# Reshaping an antibody against the spore protein Tlp

A lone phenylalanine sits amid the charged and polar side chains of Tlp, a small acid-soluble spore protein from Alkalicoccobacillus. The antibody Fv studied here was modelled against the largely helical surface around it. Every structure and binding outcome below was computed, and none was checked by experiment.

Target sequence: MANPDNRTDNAQKIKEIINHTEQKINETEHFIAAHGDEMDDHDKQDITDKNKRRETSINSLRHEIEDES

Starting antibody: VH: QVQLVQSGAEVKETGESLNISCKVSGNSLKDDVISWVRQMPGNGLEWMGRIVPENSDTNYRPSFQGHVTISADKSTSTAYLQWRSLKASDTAMYYCARGILIETKRRILYGPILIWGQGTMVTVSS VL: EIVMTQSPLTLPVTPGAPASISCRSSQSLVDIYGMTFLDWYLQKPGQSPQLLIYLVSSRYSGVPDRFSGSGSGTDFTLKISRVEAEDVGVYYCMQNGNLPDFGQGTRLEIK

Backbone model:
Amino acid sequence: MANPDNRTDNAQKIKEIINHTEQKINETEHFIAAHGDEMDDHDKQDITDKNKRRETSINSLRHEIEDES
Amino acid sequence: QVQLVQSGAEVKETGESLNISCKVSGNSLKDDVISWVRQMPGNGLEWMGRIVPENSDTNYRPSFQGHVTISADKSTSTAYLQWRSLKASDTAMYYCARGILIETKRRILYGPILIWGQGTMVTVSS
Amino acid sequence: EIVMTQSPLTLPVTPGAPASISCRSSQSLVDIYGMTFLDWYLQKPGQSPQLLIYLVSSRYSGVPDRFSGSGSGTDFTLKISRVEAEDVGVYYCMQNGNLPDFGQGTRLEIK
């Protein structure tokens, strides 16, 4: 039996990208939580802004998976 | 989750070249830092160097500078550790490992090494 | 290069007993912004290393509460409140500054 077409492989690739990006959000959130008092507020804001961009990217990728169902 | 899959074990002779690989799942190395760590038989862990694949910024422990080359290919999400000429003392287990690059307007931070590959055993006979 | 010195090098422990591993650095691990970059790893027999603690005292996801890290400046400690059989392996501290350095490792053994 042939494997699923490129659509199935694309969905799996997208899920992996989402998981990788979520891990980065979690890692940086925990980093700030662990030592936020030691960090300059501007550095914390830069990290938070990057994570907002990561969240937007994840949301877009999740919609791509839903459309490919 | 995110996985690092390394190339298979190698048996080589001194003077031969070698390139071992580390493929990172997720199809992107953005904000990744890939480190290489050596563990000689019966010994502890030894950090060798790292690469930021997004811009190819590379740092080596001085003792490895010039002996190995660390590189990455973003299109295949793969990092490499390369020797032009192996020595018997290169016999070891080699791990690749991933951390996150944390970059702000005024500083670069290297997050902890979080995810490790399964290791590549390299055996070099003289 | 920062020399990381662990003690003891071998630590036999009765199951259920506490364990304590010391890590000392040859210079302060506090950077110019006041952050301290000291991590702990466990390598179980036949396995790749795994992160336990980062930034001195922060447990990585999934690490049991019986593991704790503490210390400052040049002196750091990893504690296991009640050792379990699954904790067997070699523990490494690592300074995670500009160019990381590992300690020599502490082998935890069940006696």

Residues are numbered sequentially along each chain, not by an antibody numbering scheme. Each candidate was built on the baseline, the best design so far, and compared with it.

## Heavy-chain Arg98 to Tyr

Changing heavy-chain Arg98 to Tyr produced tighter predicted binding. The arginine, at the base of CDR-H3, had formed a salt bridge with target Glu27. Tyrosine instead hydrogen-bonded to target His20, and heavy-chain Val2 gained a backbone hydrogen bond to target Gln23. A neutral side chain may have suited a spot so near target Lys24. This candidate became the baseline.

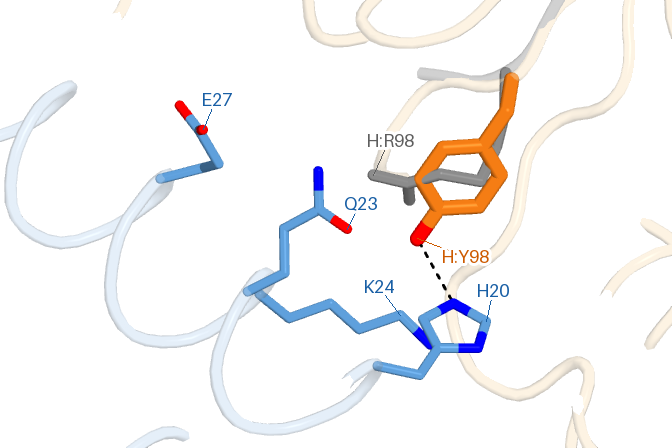
Heavy-chain Arg98 to Tyr beside target His20, Gln23, Lys24 and Glu27, with the old side chain gray, the new one orange and target residues blue. These views use one predicted model apiece and draw its polar contacts as dashes; only those that persist from model to model count as bonds in the text.

## Heavy-chain Asn27 to His

With heavy-chain Asn27 changed to His, predicted binding was roughly maintained. In CDR-H1, asparagine had rested against target Lys13 and Ile17, while histidine met only Ile17. The lysine contact apparently mattered little, and the baseline stayed as it was.

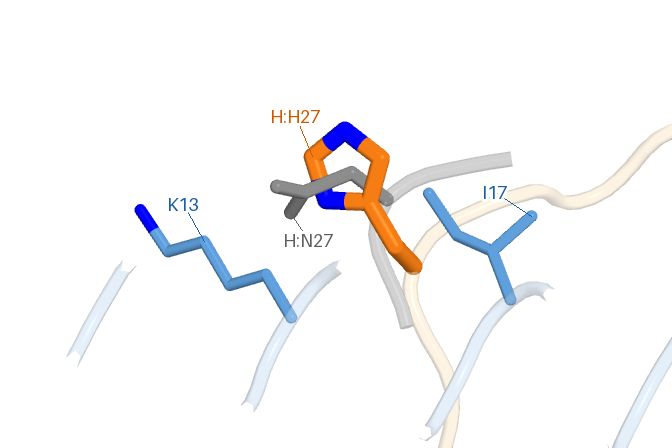
Heavy-chain Asn27 to His, with target Lys13 and Ile17.

## Heavy-chain Asn27 to Pro and Asp32 to Gly

The antibody bearing heavy-chain Asn27 to Pro and Asp32 to Gly was predicted to engage the target far less tightly than the baseline. It could not be placed reliably, so its contacts were unknown. Glycine removed the carboxylate that had hydrogen-bonded to target His20 and paired with Lys24. Proline replaced a residue touching target Lys13 and Ile17 and may have strained CDR-H1. Either could have been responsible, and neither was kept.

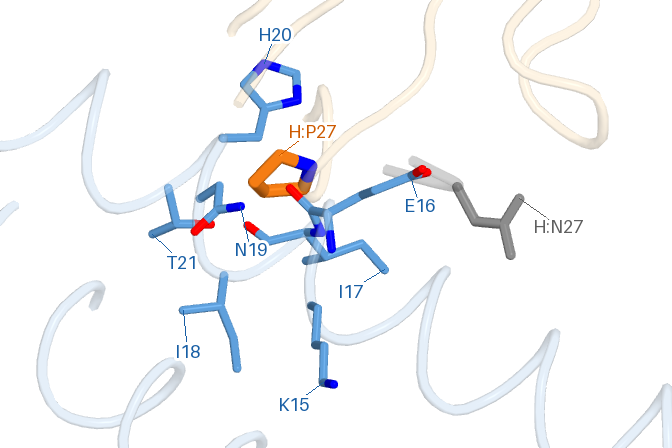
Heavy-chain Asn27 to Pro, laid onto the earlier design's pose, with target Lys15 through Thr21.

## Heavy-chain Tyr98 to Arg and Leu114 to Lys

For heavy-chain Tyr98 to Arg with Leu114 to Lys, the model indicated impaired binding. No trustworthy complex emerged. The first substitution undid the earlier gain, removing the tyrosine that bonded to target His20. The second put a charge where CDR-H3 leucine had lain against target Glu27. Since the reversal alone could explain a loss, the lysine's effect remained unclear. Both were dropped.

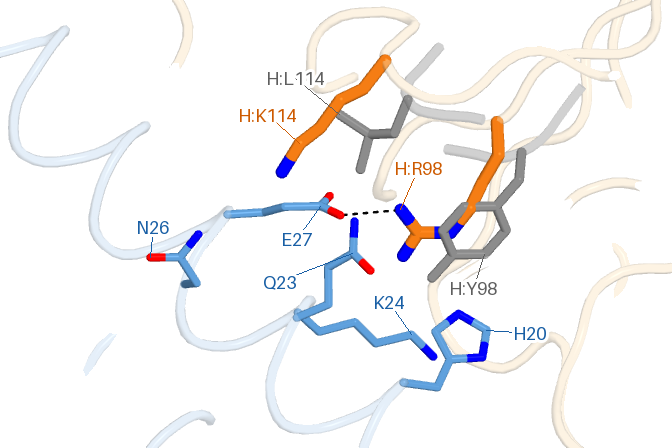
Heavy-chain Tyr98 to Arg and Leu114 to Lys, with target His20, Gln23, Lys24, Asn26 and Glu27.

## Heavy-chain Gly26 to Ser and Leu109 to Phe

Together, heavy-chain Gly26 to Ser and Leu109 to Phe gave tighter computed binding. In CDR-H1, glycine's backbone hydrogen bond to target Glu16 gave way to a serine that touched and hydrogen-bonded to His20. In CDR-H3, phenylalanine kept leucine's contact with target Phe31 and also reached Asp43. Both an added hydroxyl and a broader ring were plausible benefits, but their shares could not be separated. Both entered the baseline.

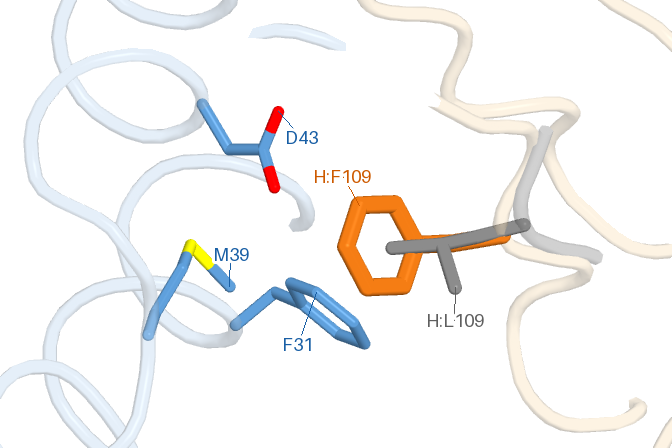
Heavy-chain Leu109 to Phe, with target Phe31, Met39 and Asp43.

## Heavy-chain Lys105 to Arg

With heavy-chain Lys105 changed to Arg, binding was expected to weaken. This CDR-H3 lysine had held target Asp46 through close contact, a salt bridge and a backbone hydrogen bond. Arginine preserved these and also touched target His42, so the contacts did not explain the loss. Lysine was retained.

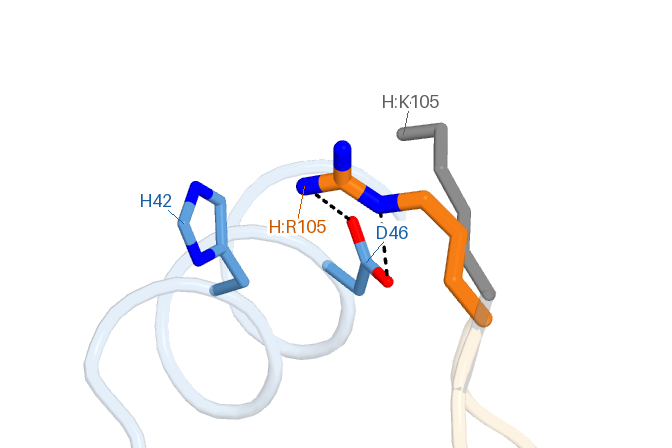
Heavy-chain Lys105 to Arg, with target His42 and Asp46.

## Heavy-chain Ser28 to Pro

The candidate carrying heavy-chain Ser28 to Pro bound about as tightly as the baseline in the model. Serine had sat against target Ile17, which proline only grazed. This part of CDR-H1 seemed to contribute little and to tolerate a stiffer backbone. The baseline was unchanged.

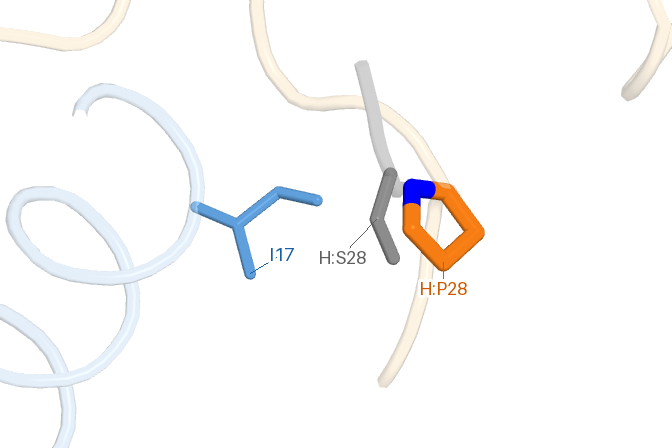
Heavy-chain Ser28 to Pro, with target Ile17.

## Heavy-chain Asp31 to Tyr and Lys105 to Arg

The prediction for heavy-chain Asp31 to Tyr with Lys105 to Arg was severely impaired binding. The complex was too uncertain to interpret. The CDR-H1 aspartate had touched target Lys24 and formed salt bridges with Lys50 and Arg54, which neutral tyrosine could not replace. Arginine, substituting for the partner of target Asp46, had cost less on its own. That suggested the aspartate's replacement deepened the loss, and both substitutions were discarded.

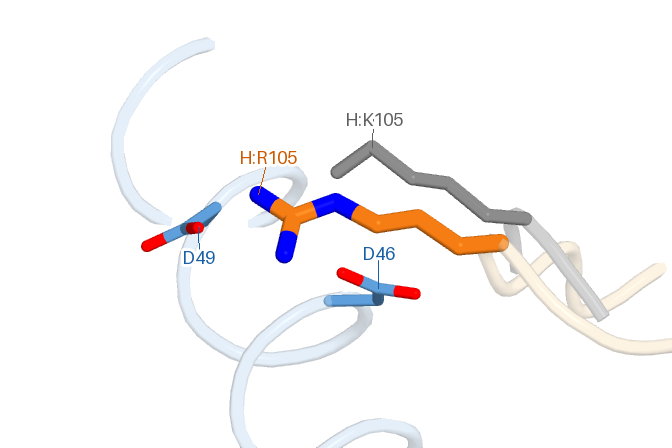
Heavy-chain Lys105 to Arg, with target Asp46 and Asp49.

## Heavy-chain Asp32 to Gln

Changing heavy-chain Asp32 to Gln yielded weaker predicted binding. Aspartate had formed a salt bridge with target Lys24, whereas glutamine found no stable partner on the target. Polarity without negative charge appeared insufficient at this CDR-H1 position, so aspartate stayed.

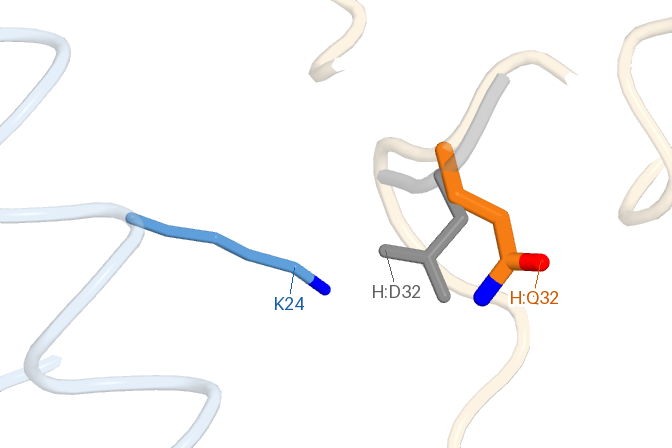
Heavy-chain Asp32 to Gln, with target Lys24.

## Heavy-chain Ile102 to Val

With heavy-chain Ile102 shortened to Val, modelled binding was reduced. The CDR-H3 isoleucine had nestled among target Thr28, Phe31 and Ile47, but valine reached only Ile47. A new hydrogen bond from light-chain Ser58 to target His35 did not compensate. This largely nonpolar patch probably needed the extra carbon, and isoleucine was kept.

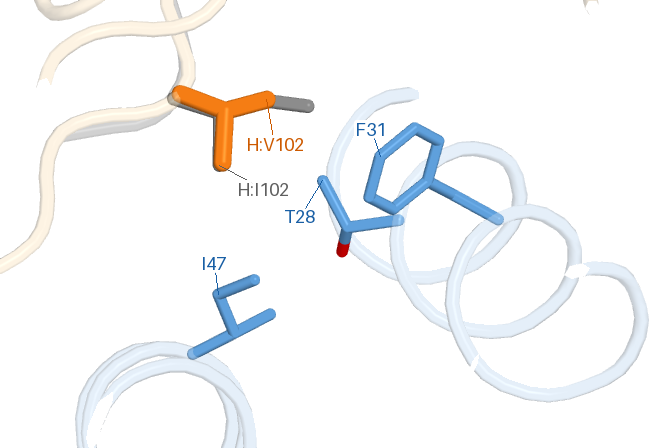
Heavy-chain Ile102 to Val, with target Thr28, Phe31 and Ile47.

## Heavy-chain Ile100 to Val

The antibody with heavy-chain Ile100 changed to Val was predicted to hold the target less tightly than the baseline. Isoleucine, also in CDR-H3, had spanned target Lys24 and Glu27, and valine lost the glutamate. Charged residues have nonpolar stems, which the longer side chain likely covered better. Valine was not adopted.

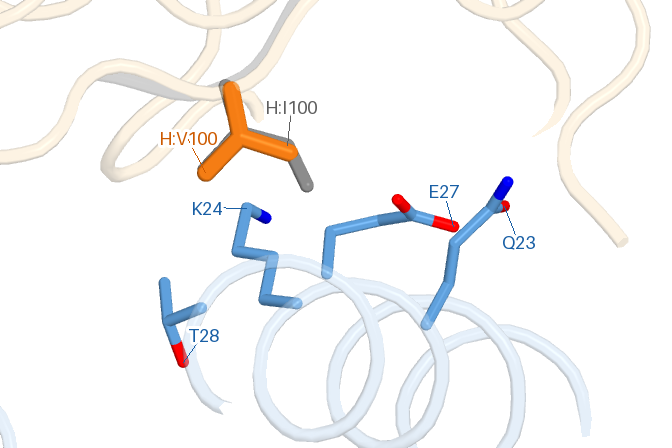
Heavy-chain Ile100 to Val, with target Gln23, Lys24, Glu27 and Thr28.

## Heavy-chain Asp32 to Gly and light-chain Tyr54 to Thr

Heavy-chain Asp32 to Gly with light-chain Tyr54 to Thr came out with greatly impaired predicted binding. The model settled on no dependable arrangement. Glycine again removed the partner of target Lys24, while threonine replaced a framework ring that had brushed target His30, Phe31 and Ala34. The loss fitted the other replacements of this aspartate, though threonine may have contributed. Neither was carried forward.

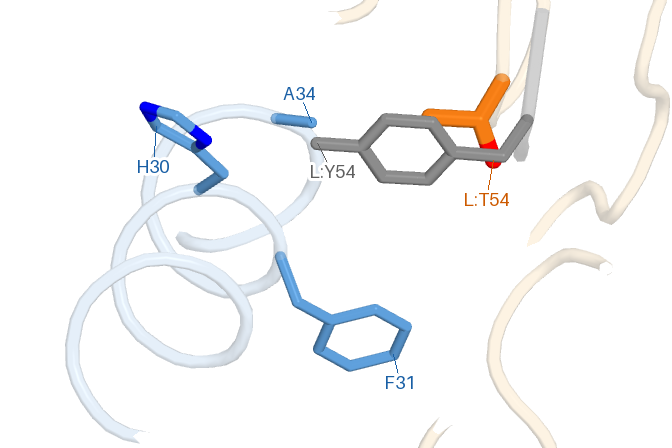
Light-chain Tyr54 to Thr, with target His30, Phe31 and Ala34.

## Heavy-chain Ile100 to Arg and light-chain Gly34 to His

Combining heavy-chain Ile100 to Arg with light-chain Gly34 to His produced weaker computed binding. The antibody also adopted a different pose. Arginine met target Ala33 in place of Lys24 and Glu27. In CDR-L1, where glycine had skimmed target Glu38, histidine touched and hydrogen-bonded to Asn19. These contacts reflected a rearranged interface and could not show which substitution caused the shift. The baseline stood.

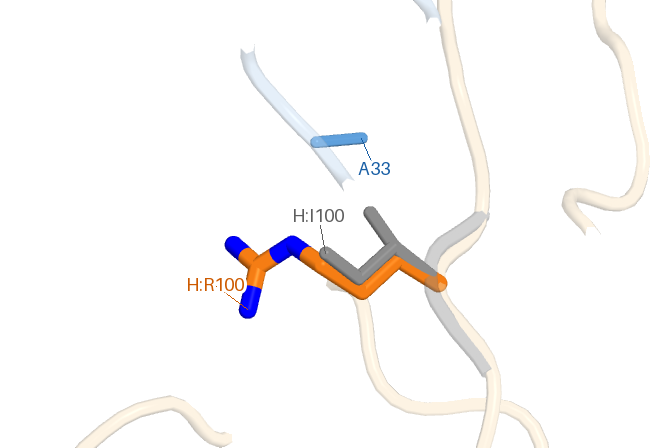
Heavy-chain Ile100 to Arg near target Ala33, with the old antibody laid onto the new pose.

## Heavy-chain Thr104 to Leu

With heavy-chain Thr104 changed to Leu, predicted binding fell sharply. The CDR-H3 threonine had fitted against target Asp43, Asp46 and Ile47 and hydrogen-bonded to Asp43. The leucine variant had no credible placement. A bulkier side chain without a hydroxyl was presumably a poor match for these carboxylates, and threonine remained.

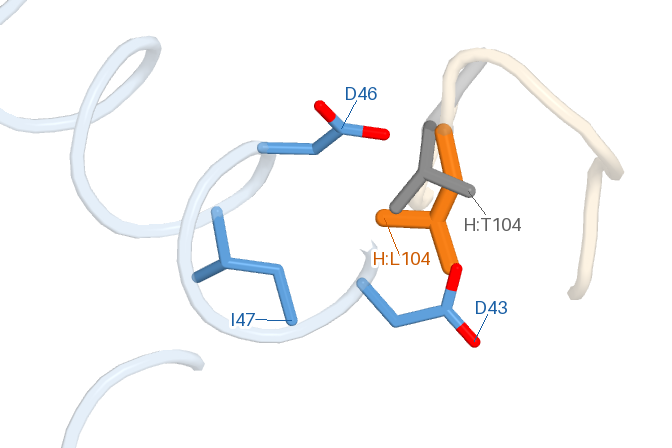
Heavy-chain Thr104 to Leu, with target Asp43, Asp46 and Ile47.

## Heavy-chain Phe109 to Pro

The candidate bearing heavy-chain Phe109 to Pro was expected to bind far less tightly than the baseline. Its position on the target was left unresolved. Phenylalanine had covered target Phe31 and Asp43, and leucine before it had also reached Phe31. Proline probably lacked that reach and may have distorted CDR-H3. It was set aside.

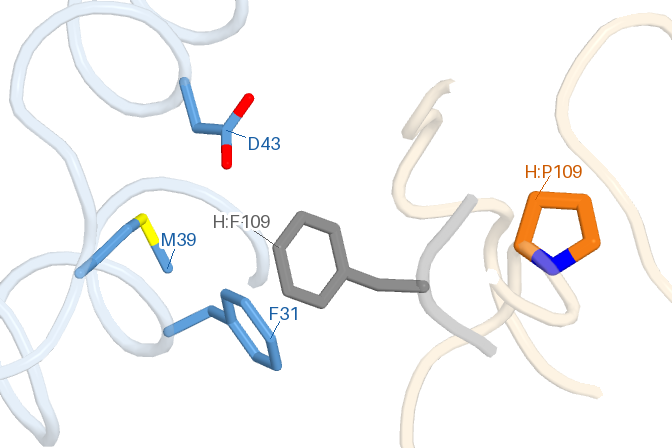
Heavy-chain Phe109 to Pro, laid onto the earlier design's pose, with target Phe31, Met39 and Asp43.

## Heavy-chain Lys30 to Tyr

For heavy-chain Lys30 to Tyr, the calculation pointed to impaired binding. Both residues made a backbone hydrogen bond from CDR-H1 to target Lys24, leaving no change in contacts to account for the result. Lysine stayed in place.

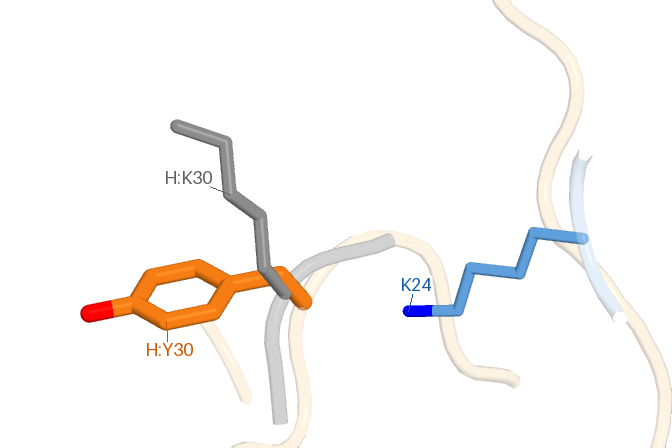
Heavy-chain Lys30 to Tyr, with target Lys24.

## Heavy-chain Arg107 to Lys

Exchanging heavy-chain Arg107 for Lys gave weaker predicted binding. The CDR-H3 arginine had leaned against target Asp43, and lysine formed a salt bridge with it instead. That seemingly favorable trade did not explain the decline, and it showed that a new ion pair need not improve a design. Arginine was retained.

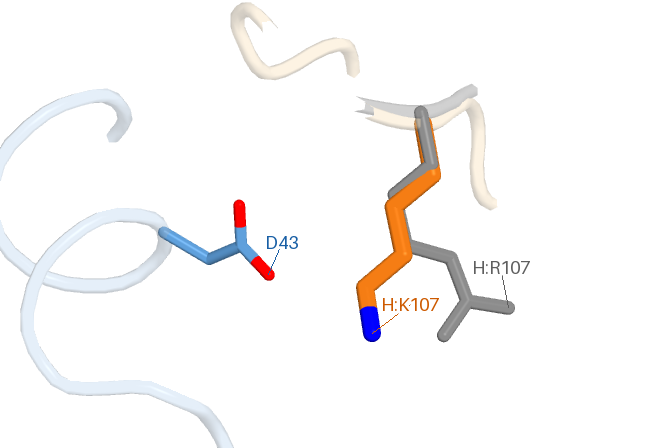
Heavy-chain Arg107 to Lys, with target Asp43.

## Light-chain Leu55 to Thr

With light-chain Leu55 changed to Thr, predicted binding was greatly enhanced. In CDR-L2, leucine had pressed against target Phe31 and His35, whereas threonine met Ala34 and His35. Elsewhere, heavy-chain Pro112 gained contact with target Phe31, light-chain Tyr54 settled against target His30, and light-chain Thr36 made a backbone hydrogen bond to target Glu38. The smaller side chain may have let the surrounding loops sit closer. This candidate became the baseline.

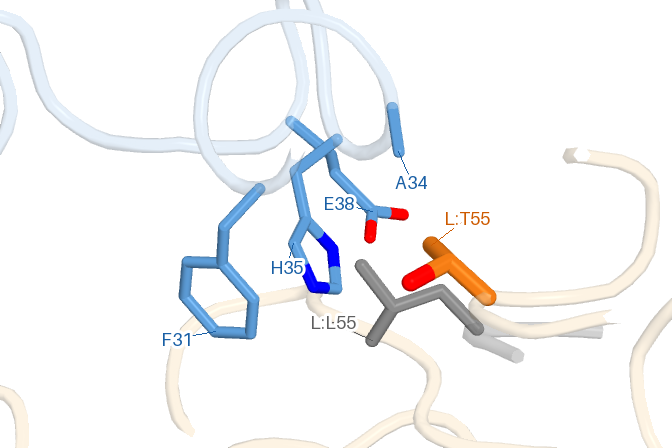
Light-chain Leu55 to Thr, with target Phe31, Ala34, His35 and Glu38.

## The resulting antibody

The best design carried heavy-chain Gly26 to Ser, Arg98 to Tyr and Leu109 to Phe, plus light-chain Leu55 to Thr. Its interface was modelled with confidence, and its predicted binding was far better than the starting antibody's.

Final antibody: VH: QVQLVQSGAEVKETGESLNISCKVSSNSLKDDVISWVRQMPGNGLEWMGRIVPENSDTNYRPSFQGHVTISADKSTSTAYLQWRSLKASDTAMYYCAYGILIETKRRIFYGPILIWGQGTMVTVSS VL: EIVMTQSPLTLPVTPGAPASISCRSSQSLVDIYGMTFLDWYLQKPGQSPQLLIYTVSSRYSGVPDRFSGSGSGTDFTLKISRVEAEDVGVYYCMQNGNLPDFGQGTRLEIK

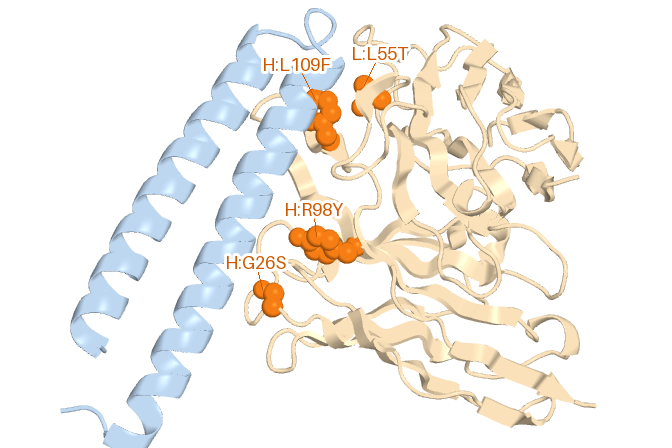
The whole final complex, with the target pale blue, the antibody pale orange and side chains that differ from the start shown as orange spheres.

## What Tlp wants from a binder

The predictions favored a nonpolar cover for target Phe31, supplied by heavy-chain Ile102, Phe109 and Pro112 and light-chain Phe37. They preferred isoleucine to valine at heavy-chain positions 100 and 102, but the smaller threonine to leucine at light-chain position 55, beside target Ala34 and His35.

Around that center, they favored complementary charges. Heavy-chain Asp31 and Asp32 answered target Lys24, Lys50 and Arg54, while heavy-chain Lys105 and Arg106 answered target Asp40, Asp43 and Asp46. Heavy-chain Thr104 provided a compact hydrogen-bonding group for target Asp43. Near target His20, the favored designs carried heavy-chain Ser26 and Tyr98, although the tyrosine's hydrogen bond was not evident in the final model.

The predictions argued against neutralizing the CDR-H1 aspartates and against heavy-chain Leu104, Pro109 or Tyr30. They also disfavored swapping lysine and arginine at heavy-chain positions 105 and 107, even when the swap offered a new interaction.